# Fitting a nanobody to the mixed surface of a DUF3126 protein

Exposed hydrophobic side chains lie among charged ones, many of them acidic, on the strands of this DUF3126 domain-containing protein. A binder faces the problem of covering greasy surface without stranding the neighboring charges away from water.

Target sequence: MDATTVAKLEKHLKRTFGNPHIQVKPRPKQKDSAEVEVAGEFIGVVFQDEDEDGSFMFEMAILGEDLD

Starting nanobody: QVQLQESGGGLVQAGGSLRLSCAASGRTLSILYAGWYRQAPGKEREFVATISLLGTTYYADSVKGRFTISRDNAKNTVYLQMNSLKPEDTAVYYCAAESIVVRASDGSRIIEDYWGQGTQVTVSS

Modelled complex:
């Protein structure tokens, strides 16, 4: 995922969640996804949709034990 | 730990078809990418196909149009449909997965790579 797209995603997520500590980090191994961190902690992955509309999907894994 | 088990390999005549399966078990939160690699005797392991969580697929040029990768997220299973098989497709086929898991030492979420033990595919001329 190129640096311009990473920067736009990071700005969007910070605004959407109201959190300045969100970071989007490119994955050299997997060019159609990026890692999302909050204050240095990995929380999920953003996938770039290969369709022409340029959509993205954010996958966040939530442990049931974390909800207790 | 995530465990990957391949099945569906075997002996087939040139021009035939096989369907490989890879079942994932254990503590996985999300399989981000799954794929197939192969290694023929005396050769390095080579990429065959991968599929993302969104269903986006990538293929090696040597298998495009003949092989189809798919996944069933409800069953944590990845498939490789191999059609129009050639003798040069003979190899051990390995399933690989990139998964979000929980690190046992501190409970953090991490991305880890996992490999199966391989299944033999033999294509006779």

All structures and binding outcomes here are computed; none comes from an experiment. Each candidate makes swaps in the binder of the incumbent, meaning the best design so far, and the swaps carry forward only if the candidate scores above it.

## Y33A and S52A

With Y33A and S52A, the candidate scores far below the starting design. In CDR1, Y33 lies against target Q30 and F47 and hydrogen-bonds to target D32 and S33, while S52 in CDR2 only grazes the surface. No reliable pose emerges. Losing the tyrosine's ring and hydroxyl is the likelier cause, though neither swap is tested alone.

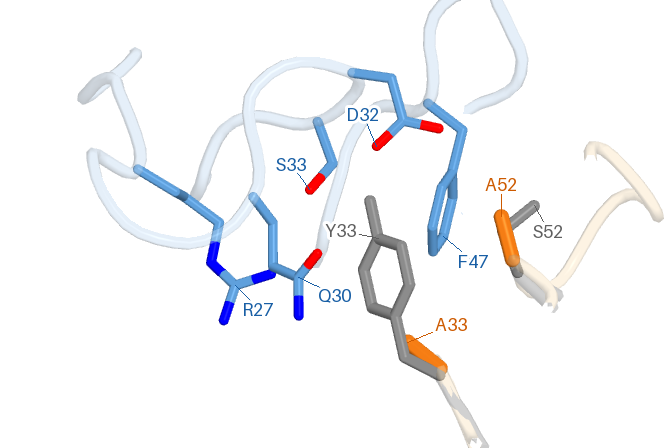
Y33A and S52A are laid onto the earlier pose near target D32, S33 and F47, with old side chains gray, new ones orange and target residues blue. These views use one predicted model apiece and draw its polar contacts as dashes; the text follows the consensus of the predictions, so the two can differ.

## E98D and E112Y

The predicted effect of E98D and E112Y, both in CDR3, is strongly negative. Binder E98 forms a salt bridge with target R27, whereas binder E112 has no steady partner. The shorter aspartate may fail to reach the arginine, but the new pose is too uncertain to tell.

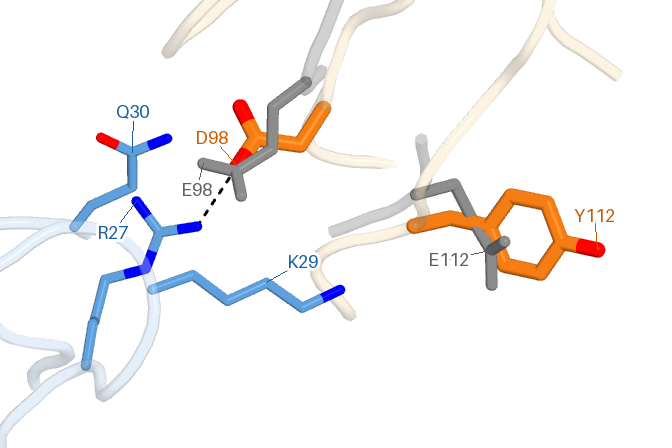
E98D and E112Y appear with target R27, K29 and Q30.

## E98Y and I111L

E98Y with I111L is predicted to destabilize the complex severely. Tyrosine removes the charge that pairs with target R27, and leucine reshapes a side chain resting on target E35 and F42. Either could explain why no dependable pose is found.

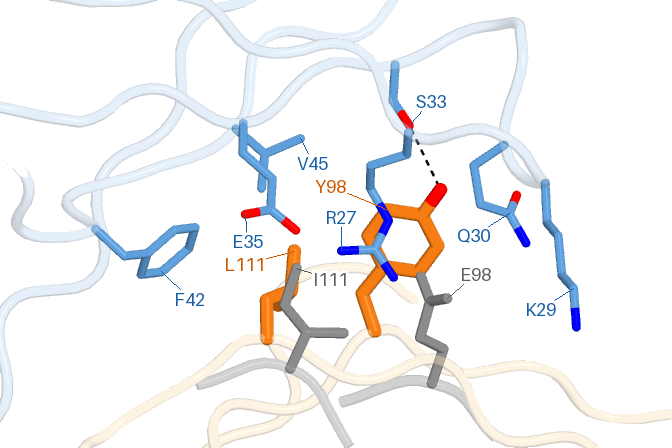
E98Y and I111L are shown near target R27, E35 and F42.

## L29V, L54Y and G107W

Combining L29V, L54Y and G107W scores below the incumbent. Binder L29 covers target A61 and L63, but the smaller valine only brushes L63. Binder Y54 keeps target F47 and M57, trading contact with D49 for a hydrogen bond to E59, and binder W107 reaches target E65. These additions apparently fail to repay the lost packing.

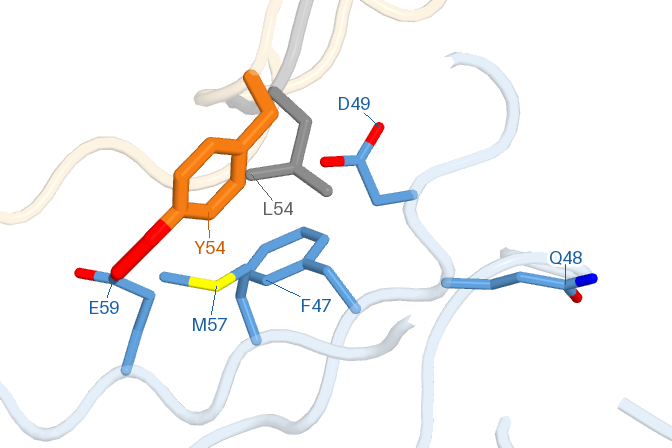
L54Y is shown with target F47, D49, M57 and E59.

## L32M, Y33T and Y58R

For L32M, Y33T and Y58R, the predicted effect is sharply negative. In the incumbent, L32 sits on target V45 and F47, and both tyrosines hydrogen-bond to target D32. The candidate cannot be placed with confidence, perhaps because neighboring supports change together.

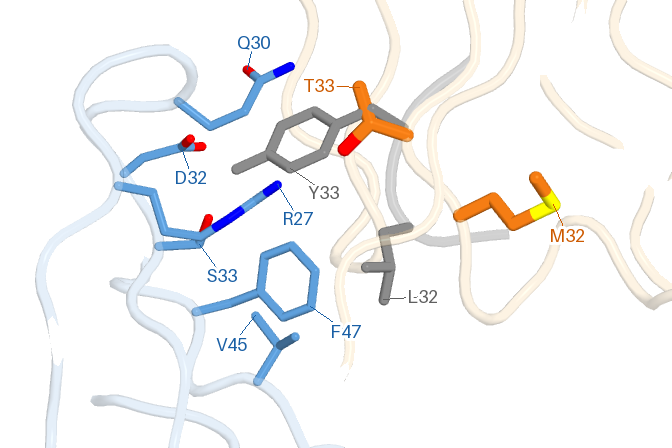
Y33T and L32M are laid onto the earlier pose beside target D32, V45 and F47.

## S30G and G107F

S30G with G107F is predicted to be roughly neutral. Glycine gives up a faint contact with target E59, and binder F107 skims target L63 much as its predecessor does. Elsewhere, binder R109 gains packing against target I43 but loses its salt bridge to target D66. The starting design stays.

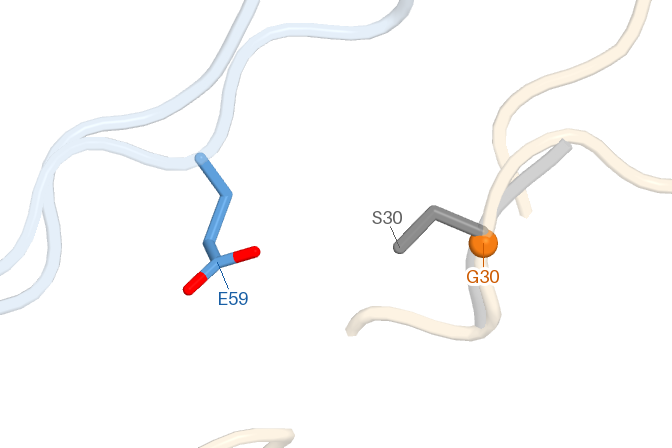
S30G appears beside target E59.

## Y33Q and L54V

The candidate carrying Y33Q and L54V scores far below the incumbent. Glutamine can hydrogen-bond but lacks tyrosine's broad ring, and valine has less reach than leucine toward target F47, D49 and M57. Poorer packing is plausible, although there is no trustworthy pose to confirm it.

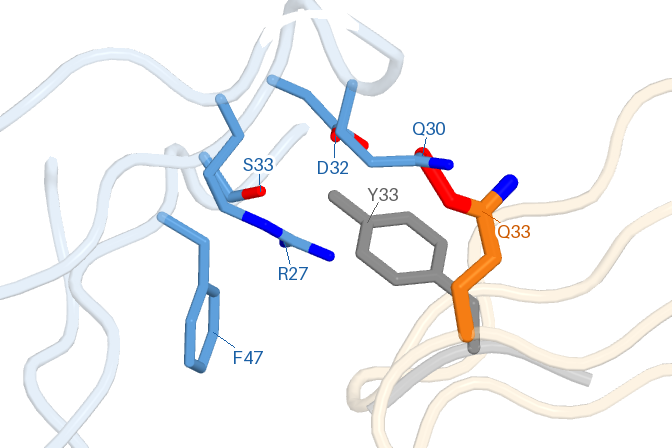
Y33Q is shown with target Q30, D32, S33 and F47.

## L54I and R109I

Together, L54I and R109I are predicted to stabilize the complex. In CDR3, R109 touches target F42 and L63, hydrogen-bonds to the A61 backbone and pairs with D66. Isoleucine gives up those polar links and packs against target F42, A61 and L63, a hydrophobic patch that may prefer a compact nonpolar partner. Binder I54 keeps leucine's contacts, while binder T56 loses target E50. Credit cannot be divided, and both swaps enter the new incumbent.

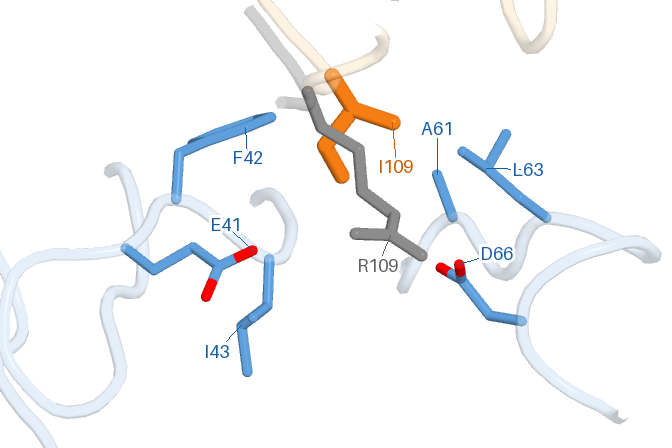
R109I is shown with target F42, A61, L63 and D66.

## I54E and Y58K

I54E and Y58K have a strongly negative predicted effect. Binder I54 lies against target F47, M57 and D49, so glutamate would bring a charge beside both hydrophobic groups and another acid. Lysine removes the tyrosine that hydrogen-bonds to target D32. No reliable pose is available to separate these explanations.

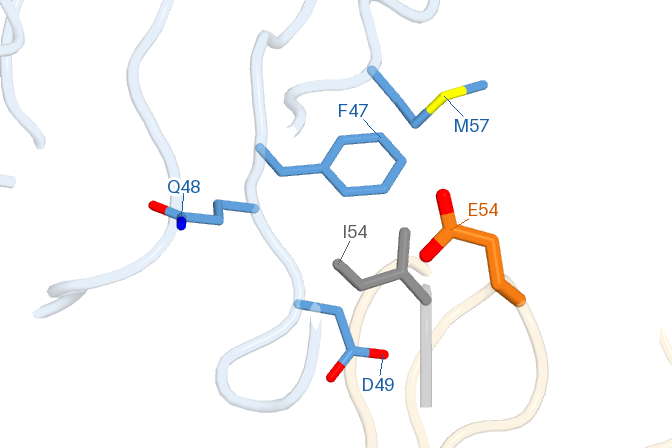
I54E appears near target F47, D49 and M57.

## I54F and D113E

Pairing I54F with D113E scores below the incumbent. Phenylalanine retains target F47 and M57 but loses D49. In CDR3, glutamate fails to keep the salt bridge between binder D113 and target K29, suggesting that geometry matters as well as charge.

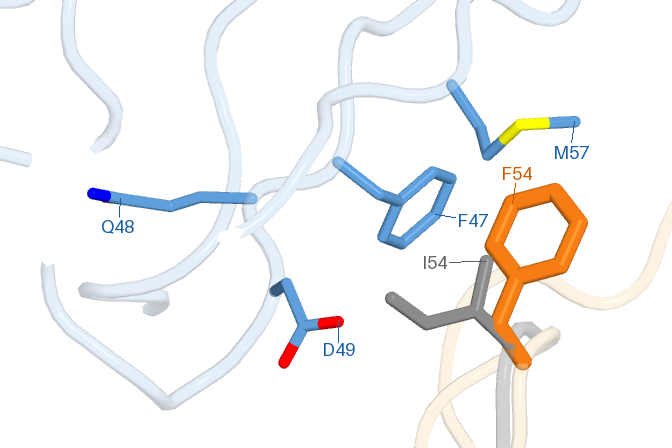
I54F is shown beside target F47, D49 and M57.

## T28V and V102P

The predicted effect of T28V and V102P is positive. Binder position 28 has no steady contact before or after, and proline rests on target L63 as valine does, so direct contacts do not explain the gain. Elsewhere, binder R27 gains a salt bridge to target E65, and binder I100 reaches target A61. The loops may settle differently, with proline perhaps restraining CDR3. Both swaps carry forward.

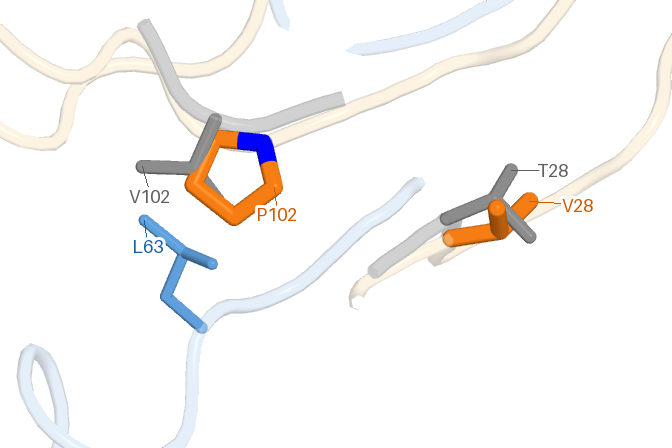
V102P and T28V are shown with target L63.

## L32N, Y33W and Y58W

L32N, Y33W and Y58W are predicted to destabilize the complex greatly. Asparagine would put a polar amide on target V45 and F47, and tryptophan at binder position 33 is bulkier than tyrosine and lacks its hydroxyl. Binder Y58 by now only grazes target D32, making the CDR1 swaps likelier causes, but the pose is unresolved.

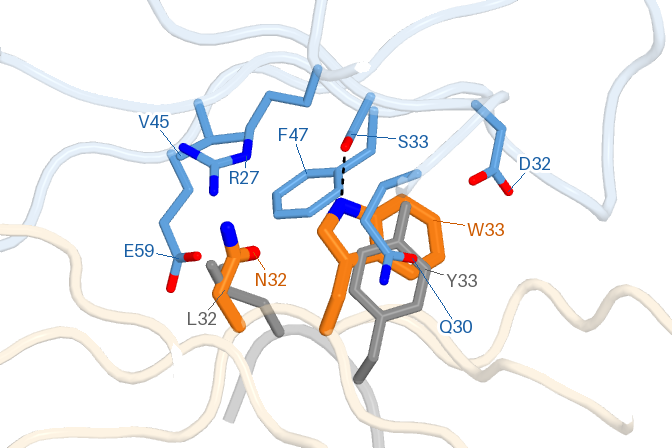
Y33W and L32N appear with target D32, S33, V45 and F47.

## R27N and P102K

With R27N and P102K, the candidate scores far below the incumbent. Asparagine cannot form a salt bridge with target E65, and lysine places a flexible, charged chain where proline meets target L63. Both may contribute to the absence of a convincing pose.

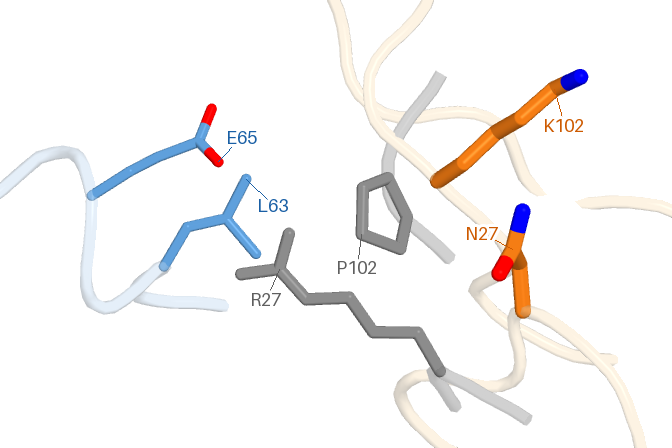
P102K and R27N are shown near target L63 and E65.

## I54L, P102V and I109R

The reversions I54L, P102V and I109R have a large negative predicted effect. Arginine regains its links to target A61 and D66 but lacks isoleucine's packing on target I43 and A61, and binder I100 also loses target A61. Restored polar bonds apparently do not compensate. Only T28V remains from the earlier swaps, so it cannot by itself account for the gains.

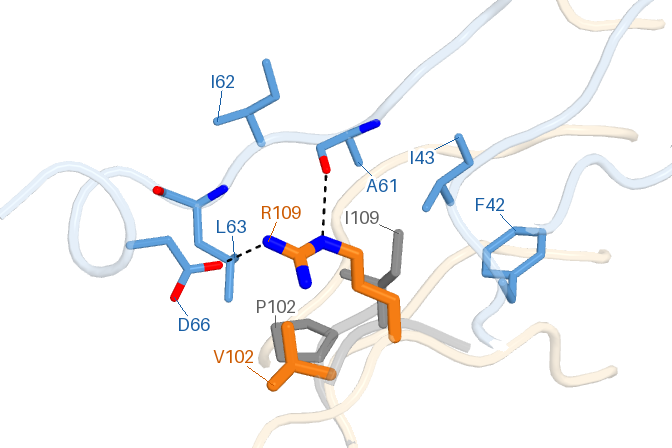
I109R and P102V appear with target F42, I43, A61, L63 and D66.

## S108Q and I109T

S108Q plus I109T is predicted to destabilize the complex. Binder I109 spans target F42, I43, A61 and L63, whereas threonine keeps only F42. Glutamine merely brushes target E41 and F42. Threonine branches like isoleucine but seems too small and polar for this patch.

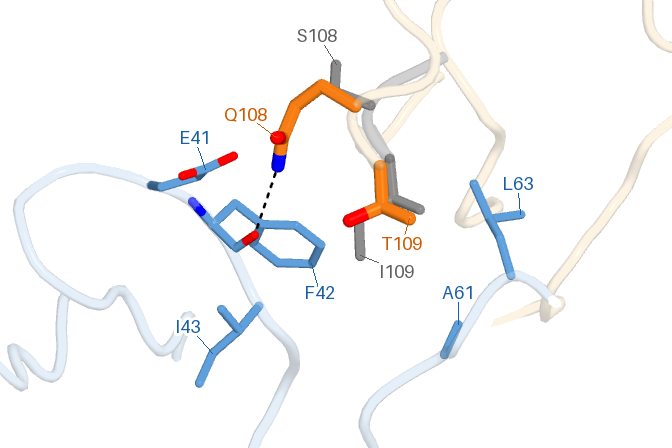
I109T and S108Q are shown with target E41, F42, I43, A61 and L63.

## R27H, L53I and I54M

The combination of R27H, L53I and I54M scores far below the incumbent. Histidine loses the salt bridge to target E65. In CDR2, I53 keeps target F47 but loses E59, and binder S52 slips off target F47. Methionine preserves the partners of binder I54, so the visible losses lie elsewhere, though it could contribute by shifting the loop.

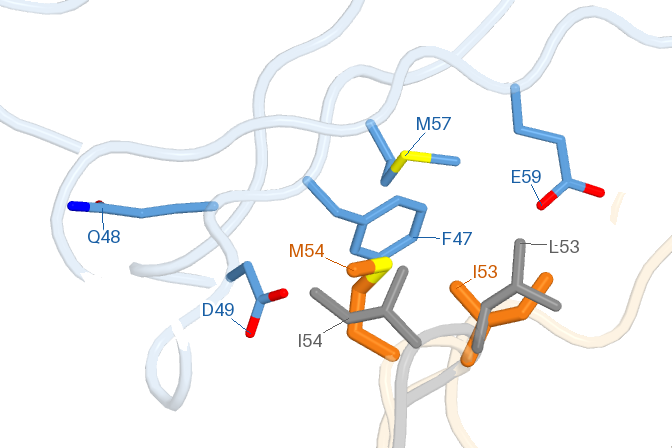
I54M and L53I appear beside target F47, D49, M57 and E59.

## Y58K, R103S and S108R

Y58K, R103S and S108R are predicted to stabilize the complex. Binder position 108 exchanges a glancing touch on target L63 for packing against target E41, where arginine's charge may help, although no salt bridge is seen. Binder K58 and S103 make no steady contacts. All three swaps carry forward. The tolerance of Y58K here suggests that I54E drives the loss in their earlier pairing, though the background differs.

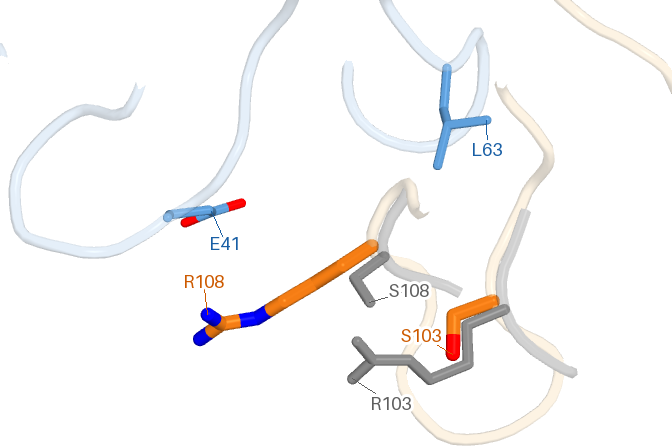
S108R and R103S are shown with target E41 and L63.

## R27Y and S52R

For R27Y and S52R, the predicted effect is heavily negative. Tyrosine removes the charge facing target E65, while arginine may crowd the space where the small serine meets target F47. Without a credible pose, both reasons remain inferences.

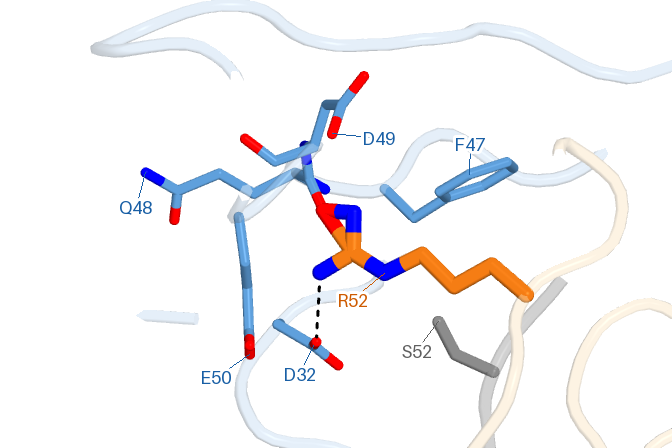
S52R appears near target D32, F47, D49 and E50.

## What this target wants from a binder

The best design carries T28V, L54I, Y58K, V102P, R103S, S108R and R109I. It scores far above the start and has a confidently predicted interface.

Final sequence: QVQLQESGGGLVQAGGSLRLSCAASGRVLSILYAGWYRQAPGKEREFVATISLIGTTKYADSVKGRFTISRDNAKNTVYLQMNSLKPEDTAVYYCAAESIVPSASDGRIIIEDYWGQGTQVTVSS

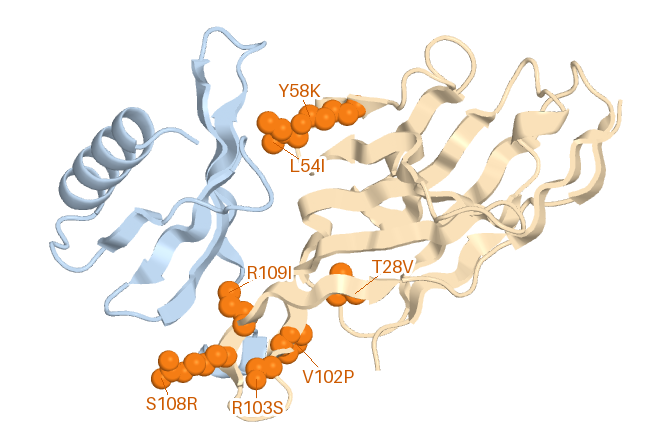
The final complex shows the target in pale blue and the binder in pale orange, with side chains that differ from the start as orange spheres.

The predictions favor close hydrophobic coverage of two areas. Around target F47, the binder uses aliphatic L32, L53 and I54, a small S52, and Y33, which also hydrogen-bonds to target D32 and S33. Across target F42, I43, A61 and L63, it uses nonpolar L29, I100, P102, I109 and I111.

Around these areas, they favor complementary charges of suitable length: binder R27 with target E65, binder E98 with target R27, binder D113 with target K29, and possibly binder R108 near target E41.

They disfavor replacing binder Y33, disturbing those salt bridges, putting aromatic or acidic side chains at binder position 54, or making positions 32, 102 and 109 polar. Because every candidate combines swaps, each of these single-position preferences is an inference.